# Designing a nanobody against a Legionella dehydratase

The target is the putative pterin-4-alpha-carbinolamine dehydratase of Legionella pneumophila.

Target sequence: MTSDLSSKHCESCEGIGAALNSEQIKNLLPQLNTKWEVTEDNRIIKRAFSFKNFYETMAFVNAIAWIANIENHHPDLEVGYNYCRVHFMTHALNGLTHNDFICAAKIDKLLVD

Starting nanobody, numbered sequentially along its chain: EVQLLESGGGEVQPGGSLRLSCAASGFTSRTDVLSWYRQAPGKQREWVSVIFFLGRTFYAESVKGRFTISRDNAKNTLYLQMSSLRAEDTAVYYCAKFGVVLISSDFVPEFYWGQGTLVTVKP

Modelled complex:
């Protein structure tokens, strides 16, 4: 589905330099599942996920945490009984970087749409 | 307390096959992430494969097509079927179990590692 982004790995923030501009975001966003949204003046991408029960919700949370640990790039999560809302931002740059899109693409691959 | 015990390592000729097993003891949820890592002499430990609770699997590029990860939830056992083995696959193989525990409003990551099983692919 979004094989090119999901095959990449996150870089340290010191190597990135600057947050993505709106044209770069416009080119990257279509490479993600259509449910990802850009918000906060191009500073955050977010997607909400819904599940049958808490068991499936926590399994998804564990998978996201594993990806974040491997990539050393972490989302902000809101988790309830049957939902998980995922927000990515590169806090050091107060905006979006390729790392945010790479991790979002990897999360897309956890589920078969 | 969770414990992981790998088995199935040994010596094999190039092109051969081995099946590694990792028995988990202690109560745990099927929601945890199970994975294999390896460490060759003088190198850093590297990720090999992962299986998520719903059966999605991913592989490092160097083993894709040759290794298959699987799990048996009833036996609390993780497997790595290795085929078309090469000298570069020689390493100590570790299974790992990863998950988060919600304590208050914090997600606390927990990693558990086995002690490893040696795979030697003869030159």
């Amino acid at each position: 589905m979004t094989s090119d982004l999901s095959s990449k790995h996150c870089e340290s923030c010191e190597g990135i330099g600057a947050a993505l501009n709106s044209e770069q975001i416009k080119n990257l966003l279509p490479q993600l599942n259509t449910k990802w949204e850009v918000t906060e003046d191009n500073r955050i991408i977010k997607r909400a996920f819904s599940f049958k029960n808490f068991y499936e919700t926590m399994a998804f949370v564990n998978a996201i945490a594993w990806i974040a640990n491997i990539e050393n790039h972490h989302p902000d999560l809101e988790v309830g009984y049957n939902y998980c809302r995922v927000h990515f931002m590169t806090h050091a740059l107060n905006g979006l970087t390729h790392n945010d899109f790479i991790c979002a693409a990897k999360i897309d691959k956890l589920l078969v749409d | 307390e969770v414990q992981l015990l790998e088995s199935g390592g040994g010596e094999v000729q190039p092109g051969g096959s081995l099946r590694l097993s990792c028995a988990a003891s202690g109560f745990t949820s099927r929601t945890d992430v199970l994975s294999w890592y390896r460490q060759a002499p003088g190198k850093q430990r590297e990720w090999v494969s992962v299986i998520f609770f719903l059966g999605r699997t991913f592989y490092a590029e160097s083993v894709k097509g040759r290794f298959t990860i699987s799990r048996d939830n009833a036996k609390n056992t993780l497997y790595l079927q290795m085929s078309s083995l090469r000298a570069e696959d020689t390493a100590v193989y570790y299974c790992a179990k990863f998950g988060v525990v919600l304590i208050s409003s914090d997600f606390v990551p927990e990693f558990y590692w086995g002690q490893g099983t040696l795979v030697t692919v003869k030159p």

All structures and effects on binding here are computed rather than measured, and may be mistaken.

## 1. Four replacements in CDR1 and CDR2

What does V33I/V50L/F53H/F58L do to the starting binder?

Prediction: The variant scores far below the start, which remains the working design. Originally, binder V33 and V50 sit against target W66, while binder F53 meets target Y55 and A59, and binder F58 meets target K109. The variant cannot be placed reliably, so its contacts are unknown. Enlarging both valines may crowd the tryptophan.

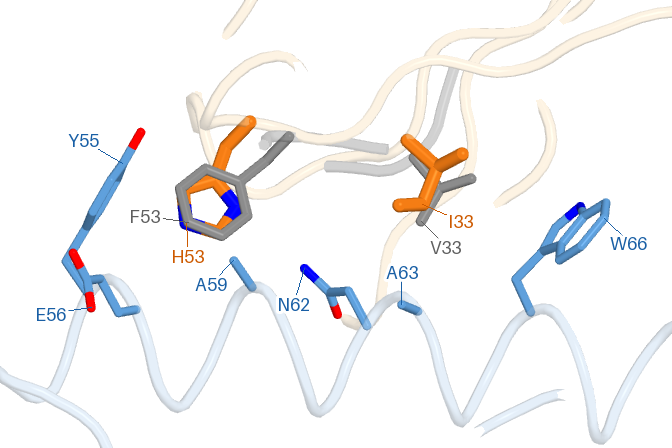
Binder F53H and V33I near target Y55, A59, N62 and W66, with old side chains gray, new ones orange and target residues blue. In every panel, a dashed line is a polar contact in that particular model; the text follows the consensus of the predictions, so the two can differ.

## 2. Two phenylalanines and a serine

How does the binder fare with F58R/S104G/F107L?

Prediction: The calculation disfavors it. Binder R58 trades ring contact with target K109 for a hydrogen bond to its backbone. Binder L107 leaves target V61 and only grazes M58, while binder position 104 stays unengaged. Elsewhere, binder R56 gains a salt bridge to target D113, but packing around target Y55 thins and a hydrogen bond from binder T31 to target N62 disappears. Those losses may outweigh the gains.

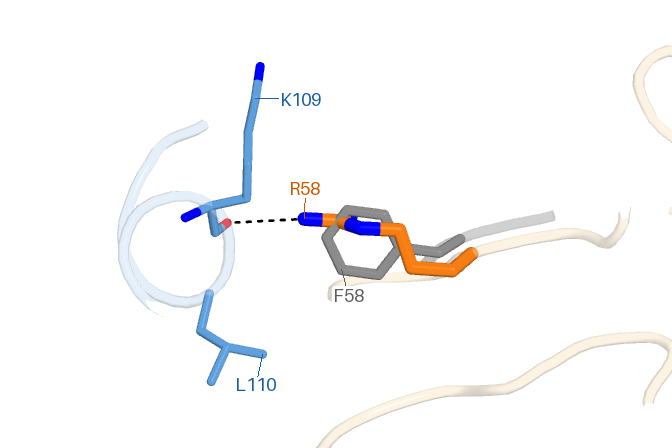
Binder F58R beside target K109 and L110.

## 3. One position in each CDR

Does T31L/F53Y/F98I help or hurt the binder?

Prediction: It is predicted to destabilize the complex greatly. In the working design, binder T31 and F53 lie against target Y55 and A59, with the threonine also hydrogen-bonding to target N62. Binder F98 covers target A65, W66 and N69. Leucine lacks threonine's hydroxyl and isoleucine lacks a flat ring, but no dependable arrangement emerges to show whether either matters.

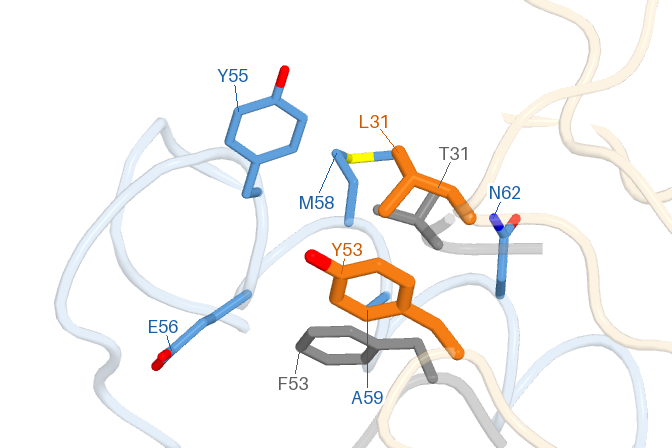
Binder T31L and F53Y near target Y55, A59 and N62.

## 4. Three aromatic rings

What happens to the binder with F58M/F107L/F111Q?

Prediction: The variant scores above the start and becomes the working design. In CDR2, flexible binder M58 brushes target I67, K106, K109 and L110, where phenylalanine rested on K109. In CDR3, binder L107 keeps only light contact with target V61, and binder Q111 gives up faint contacts with target W66 and N69.

Although binder F98 loses target N69, binder W47 gains target I70 and binder F52 gains target I67. The benefit may therefore be indirect, with the remaining rings settling more closely against the helix.

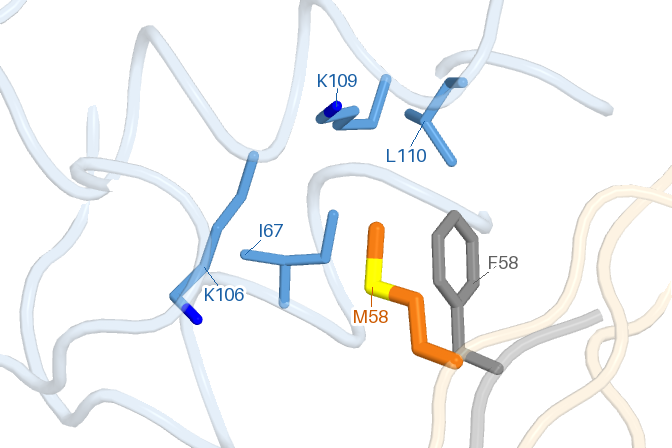
Binder F58M among target I67, K106, K109 and L110.

## 5. Aliphatic side chains and a glutamine

How does the new working design respond to T31L/R56V/M58L/P109Q?

Prediction: These replacements are predicted to weaken binding sharply. Binder L31 still meets target Y55 and A59 but loses the backbone hydrogen bond to N62. Binder V56 stays against target L110 and V112 but cannot donate arginine's hydrogen bond to the V112 backbone. Binder L58 just skims target K109, and the recently gained contacts with target I67 and I70 vanish. A new hydrogen bond from binder Q109 to target N69 apparently cannot compensate.

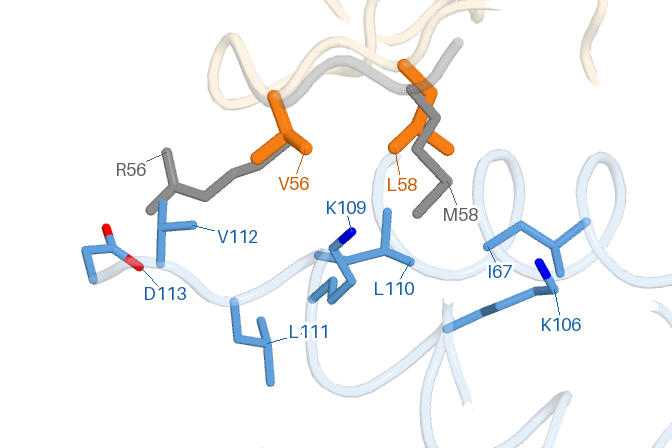
Binder R56V and M58L near target I67, K109, L110 and V112.

## 6. Rearranging positive charges

What follows from R30P/L54R/R56K/Q111Y in the binder?

Prediction: The calculation favors this variant, and all four replacements are carried forward. Two idle binder positions find partners: R54 in CDR2 forms a salt bridge with target E56, and Y111 in CDR3 hydrogen-bonds to target N69. Binder P30 retains contact with target Y55. Binder K56 packs less than arginine but keeps the bond to the target V112 backbone. The new polar pairs plausibly help, though neither is tested alone.

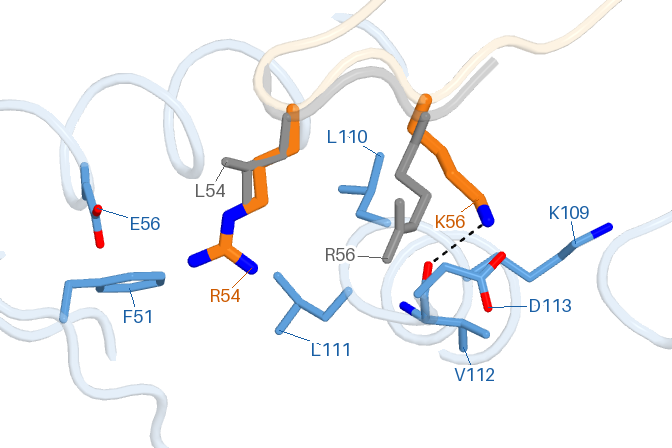
Binder R56K and L54R near target E56, L110 and V112.

## 7. A stretch of CDR2 and a CDR3 glycine

Where does the binder stand after R54L/G55N/K56R/G99S?

Prediction: It scores about level with the working design, which is kept. Binder L54 loses the salt bridge to target E56, while binder R56 makes one to target D113 and adds a hydrogen bond to the L110 backbone. One charge pair may substitute for the other. Binder position 55 stays unengaged, and binder S99, like glycine, only grazes target N62.

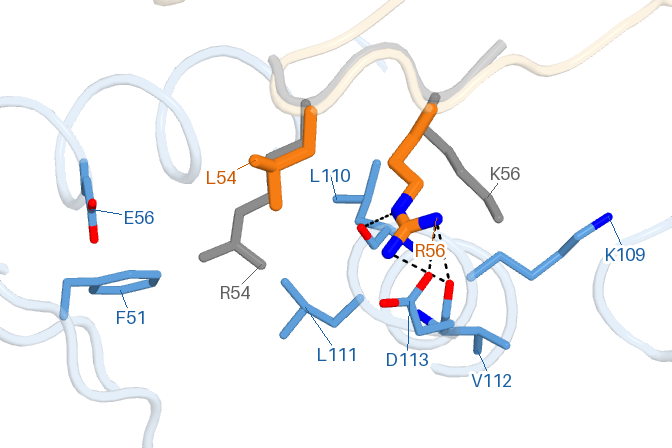
Binder K56R and R54L near target E56, L110, V112 and D113.

## 8. Ring changes and a charge reversal

What is the effect of F53Y/K56D/F98L/G99S on the binder?

Prediction: Computed binding is essentially unchanged, and the variant is not adopted. Binder Y53 extends from target A59 to Y55 and E56. Binder D56 bonds to the backbone of target L111 instead of V112, suggesting that positive charge is dispensable here. Binder L98 keeps target W66 and exchanges A65 for N62, which binder S99 still skims. Binder Y37 loses its hydrogen bond to target W66, so gains and losses may cancel.

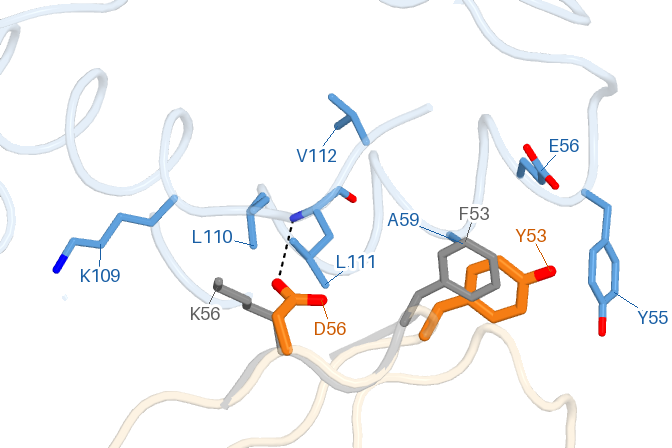
Binder F53Y and K56D near target Y55, E56, A59, L111 and V112.

## 9. Arginine out of CDR2 and into CDR3

How does R54L/G99S/Y111R compare with the working design?

Prediction: It scores below it. Binder L54 again gives up target E56, and binder R111 brushes target W66 and N69 without tyrosine's hydrogen bond. Binder S99 changes little, but the bond between binder Y37 and target W66 is lost. Unlike in variant 7, no new salt bridge appears, which may explain the difference.

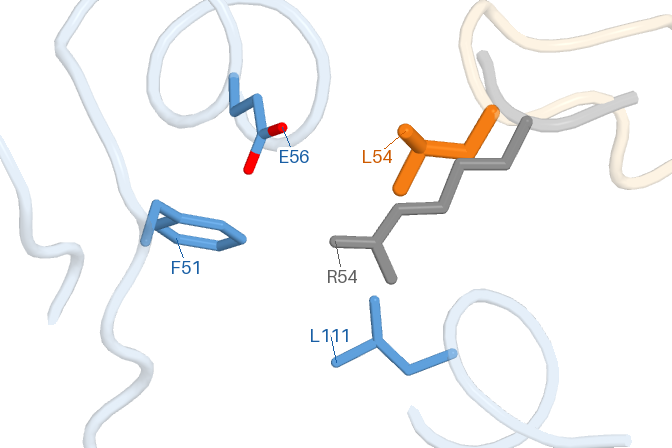
Binder R54L beside target F51, E56 and L111.

## 10. An added methyl, hydroxyl and charge

What does V33I/F53Y/M58K mean for the binder?

Prediction: The variant is strongly disfavored by the calculation. Binder I33 adds target A63 to valine's contacts with N62 and W66, and binder Y53 adds target F60 and A63. Binder K58 loses methionine's light contacts with target I67, K106 and L110. The contacts alone do not explain so large a drop. Since F53Y is tolerated in variant 8, crowding by isoleucine or a positive charge near the target's lysines is a likelier cause.

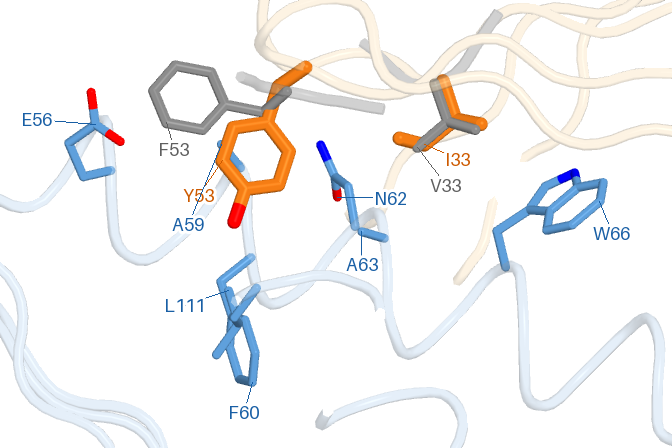
Binder F53Y and V33I near target A59, F60, N62, A63 and W66.

## 11. Redistributing bulk

Does the binder gain or lose from T31F/F53L/F98S/G99Q?

Prediction: It scores far below the working design. Binder F31 keeps threonine's contacts and adds target M58, although neighboring binder P30 leaves target Y55. Binder L53 keeps target A59 and adds E56, and binder Q99 still only skims target N62. Small, polar binder S98 abandons target A65 and scarcely reaches W66. Uncovering that hydrophobic patch may be costly, as may the extra bulk in CDR1.

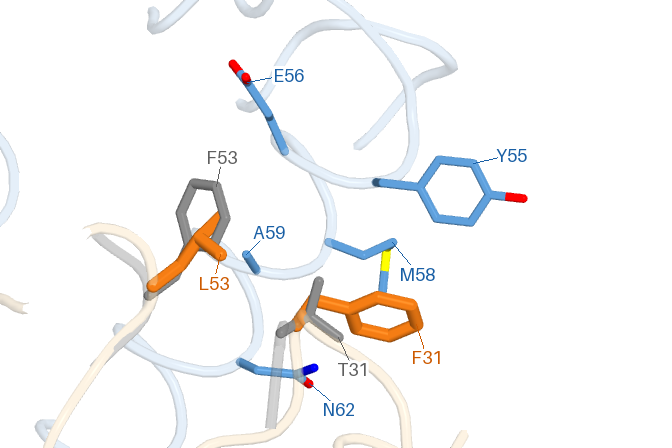
Binder T31F and F53L near target Y55, E56, M58, A59 and N62.

## 12. Around the target tryptophan

What comes of reshaping the binder with V33A/S35I/V50M?

Prediction: A large destabilization of the complex is predicted. In the working design all three positions face target W66, the valines closely and the serine lightly. The variant's placement is too uncertain to read new contacts. Together with variant 1, this suggests that the pocket needs a particular shape as well as hydrophobicity.

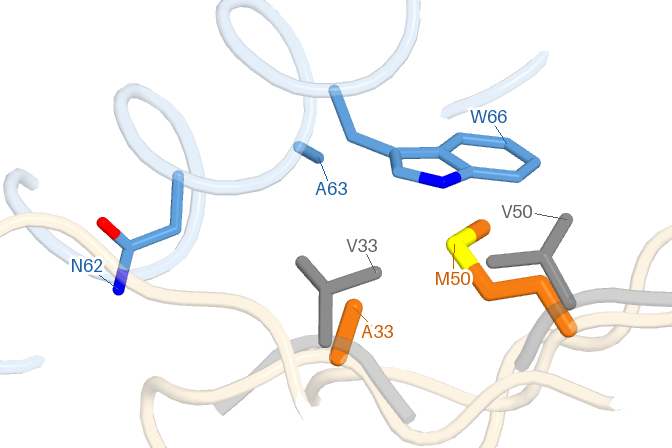
Binder V33A and V50M near target N62, A63 and W66.

## 13. Polar positions in CDR2 and CDR3

How does the binder respond to K56R/S105G/D106R/Y111Q?

Prediction: The calculation has no clear preference, so the working design stays. Binder R56 keeps the bond to the target V112 backbone, adds one to the K109 backbone and leans on L110. This may offset the hydrogen bond to target N69 that binder Q111 loses. Binder positions 105 and 106 have no lasting partner before or after.

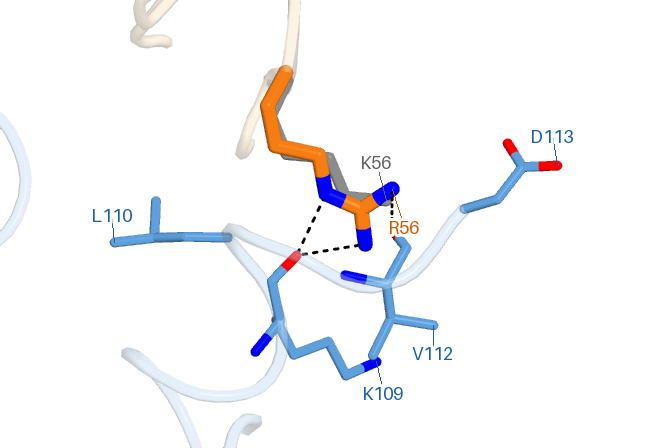
Binder K56R beside target K109, L110, V112 and D113.

## 14. Hydrophobic positions in CDR3

What does F98R/V100L/L107M do to the working design?

Prediction: It is predicted to weaken binding greatly. Binder R98 hardly reaches target W66, where phenylalanine covered both it and A65. Binder L100 meets target M58 but loses the backbone hydrogen bond to N62, while binder M107, like leucine, only brushes target M58. Hydrogen bonds from binder Y37 and Y111 also disappear. As in variant 11, a polar side chain seems ill suited to binder position 98, though it is not tested alone.

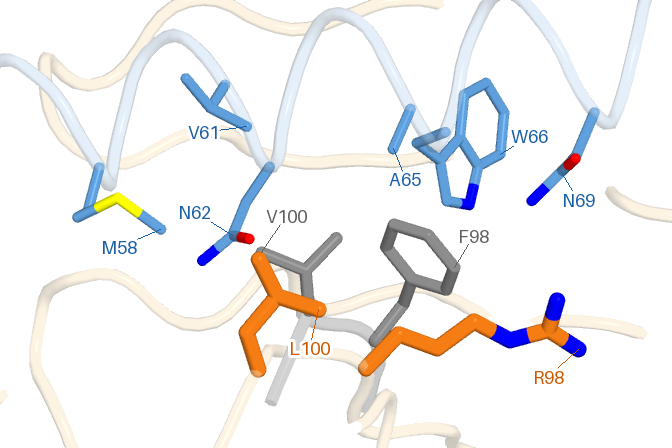
Binder V100L and F98R near target M58, N62, A65 and W66.

## 15. Larger side chains in CDR3

How does the binder fare with G99T/V101F/S105R?

Prediction: The variant scores slightly above the working design and replaces it. Binder T99 grazes target N62 as glycine did, and binder positions 101 and 105 remain without stable contacts. Nearby, binder F98 and V100 gain packing against target N62, and the valine also reaches target V61, while binder P30 loses target Y55. The small benefit may come from a shift in loop shape.

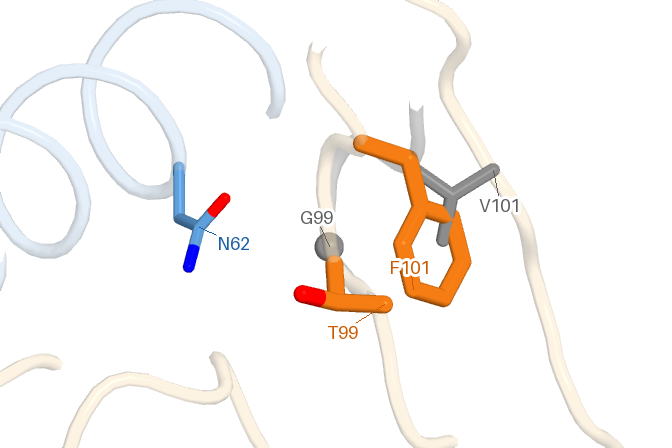
Binder G99T and V101F near target N62.

## What this target wants

The best design combines variants 4, 6 and 15. It scores far above the start, and its interface is predicted with confidence.

Final sequence: EVQLLESGGGEVQPGGSLRLSCAASGFTSPTDVLSWYRQAPGKQREWVSVIFFRGKTMYAESVKGRFTISRDNAKNTLYLQMSSLRAEDTAVYYCAKFTVFLISRDLVPEYYWGQGTLVTVKP

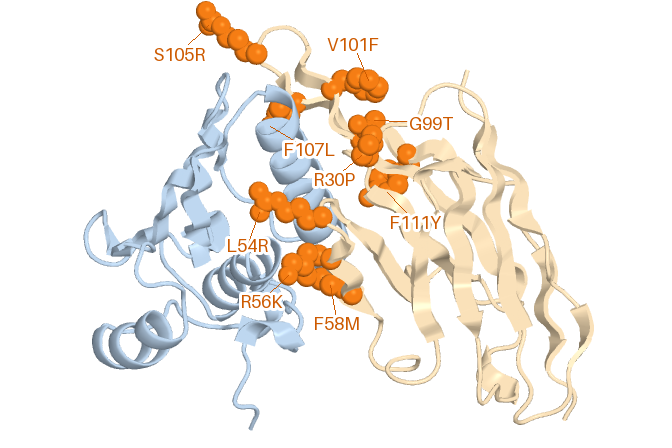
The final complex, with the target pale blue, the binder pale orange and side chains that differ from the start as orange spheres.

The predictions favor a closely fitted hydrophobic pocket around target W66, built from binder V33, W47, V50, F52 and F98, with a hydrogen bond from binder Y37. Leucine appears tolerable at binder position 98. Binder T31 and V100 hold target N62 through backbone hydrogen bonds, and an aromatic ring at binder position 53 covers target A59.

At the edges, the favored design pairs binder R54 with target E56 and binder Y111 with target N69. Binder position 56 seems to want a side chain that can hydrogen-bond to the target backbone near V112, and binder position 58 accommodates a flexible, uncharged methionine. The polar edge contacts appear exchangeable when another is gained in return.

Because replacements always come in groups, individual roles remain inferences. With that caution, the predictions argue against resizing binder V33 or V50, putting a bulky hydrophobe at binder position 31, placing positive charge at 58, or making 98 polar.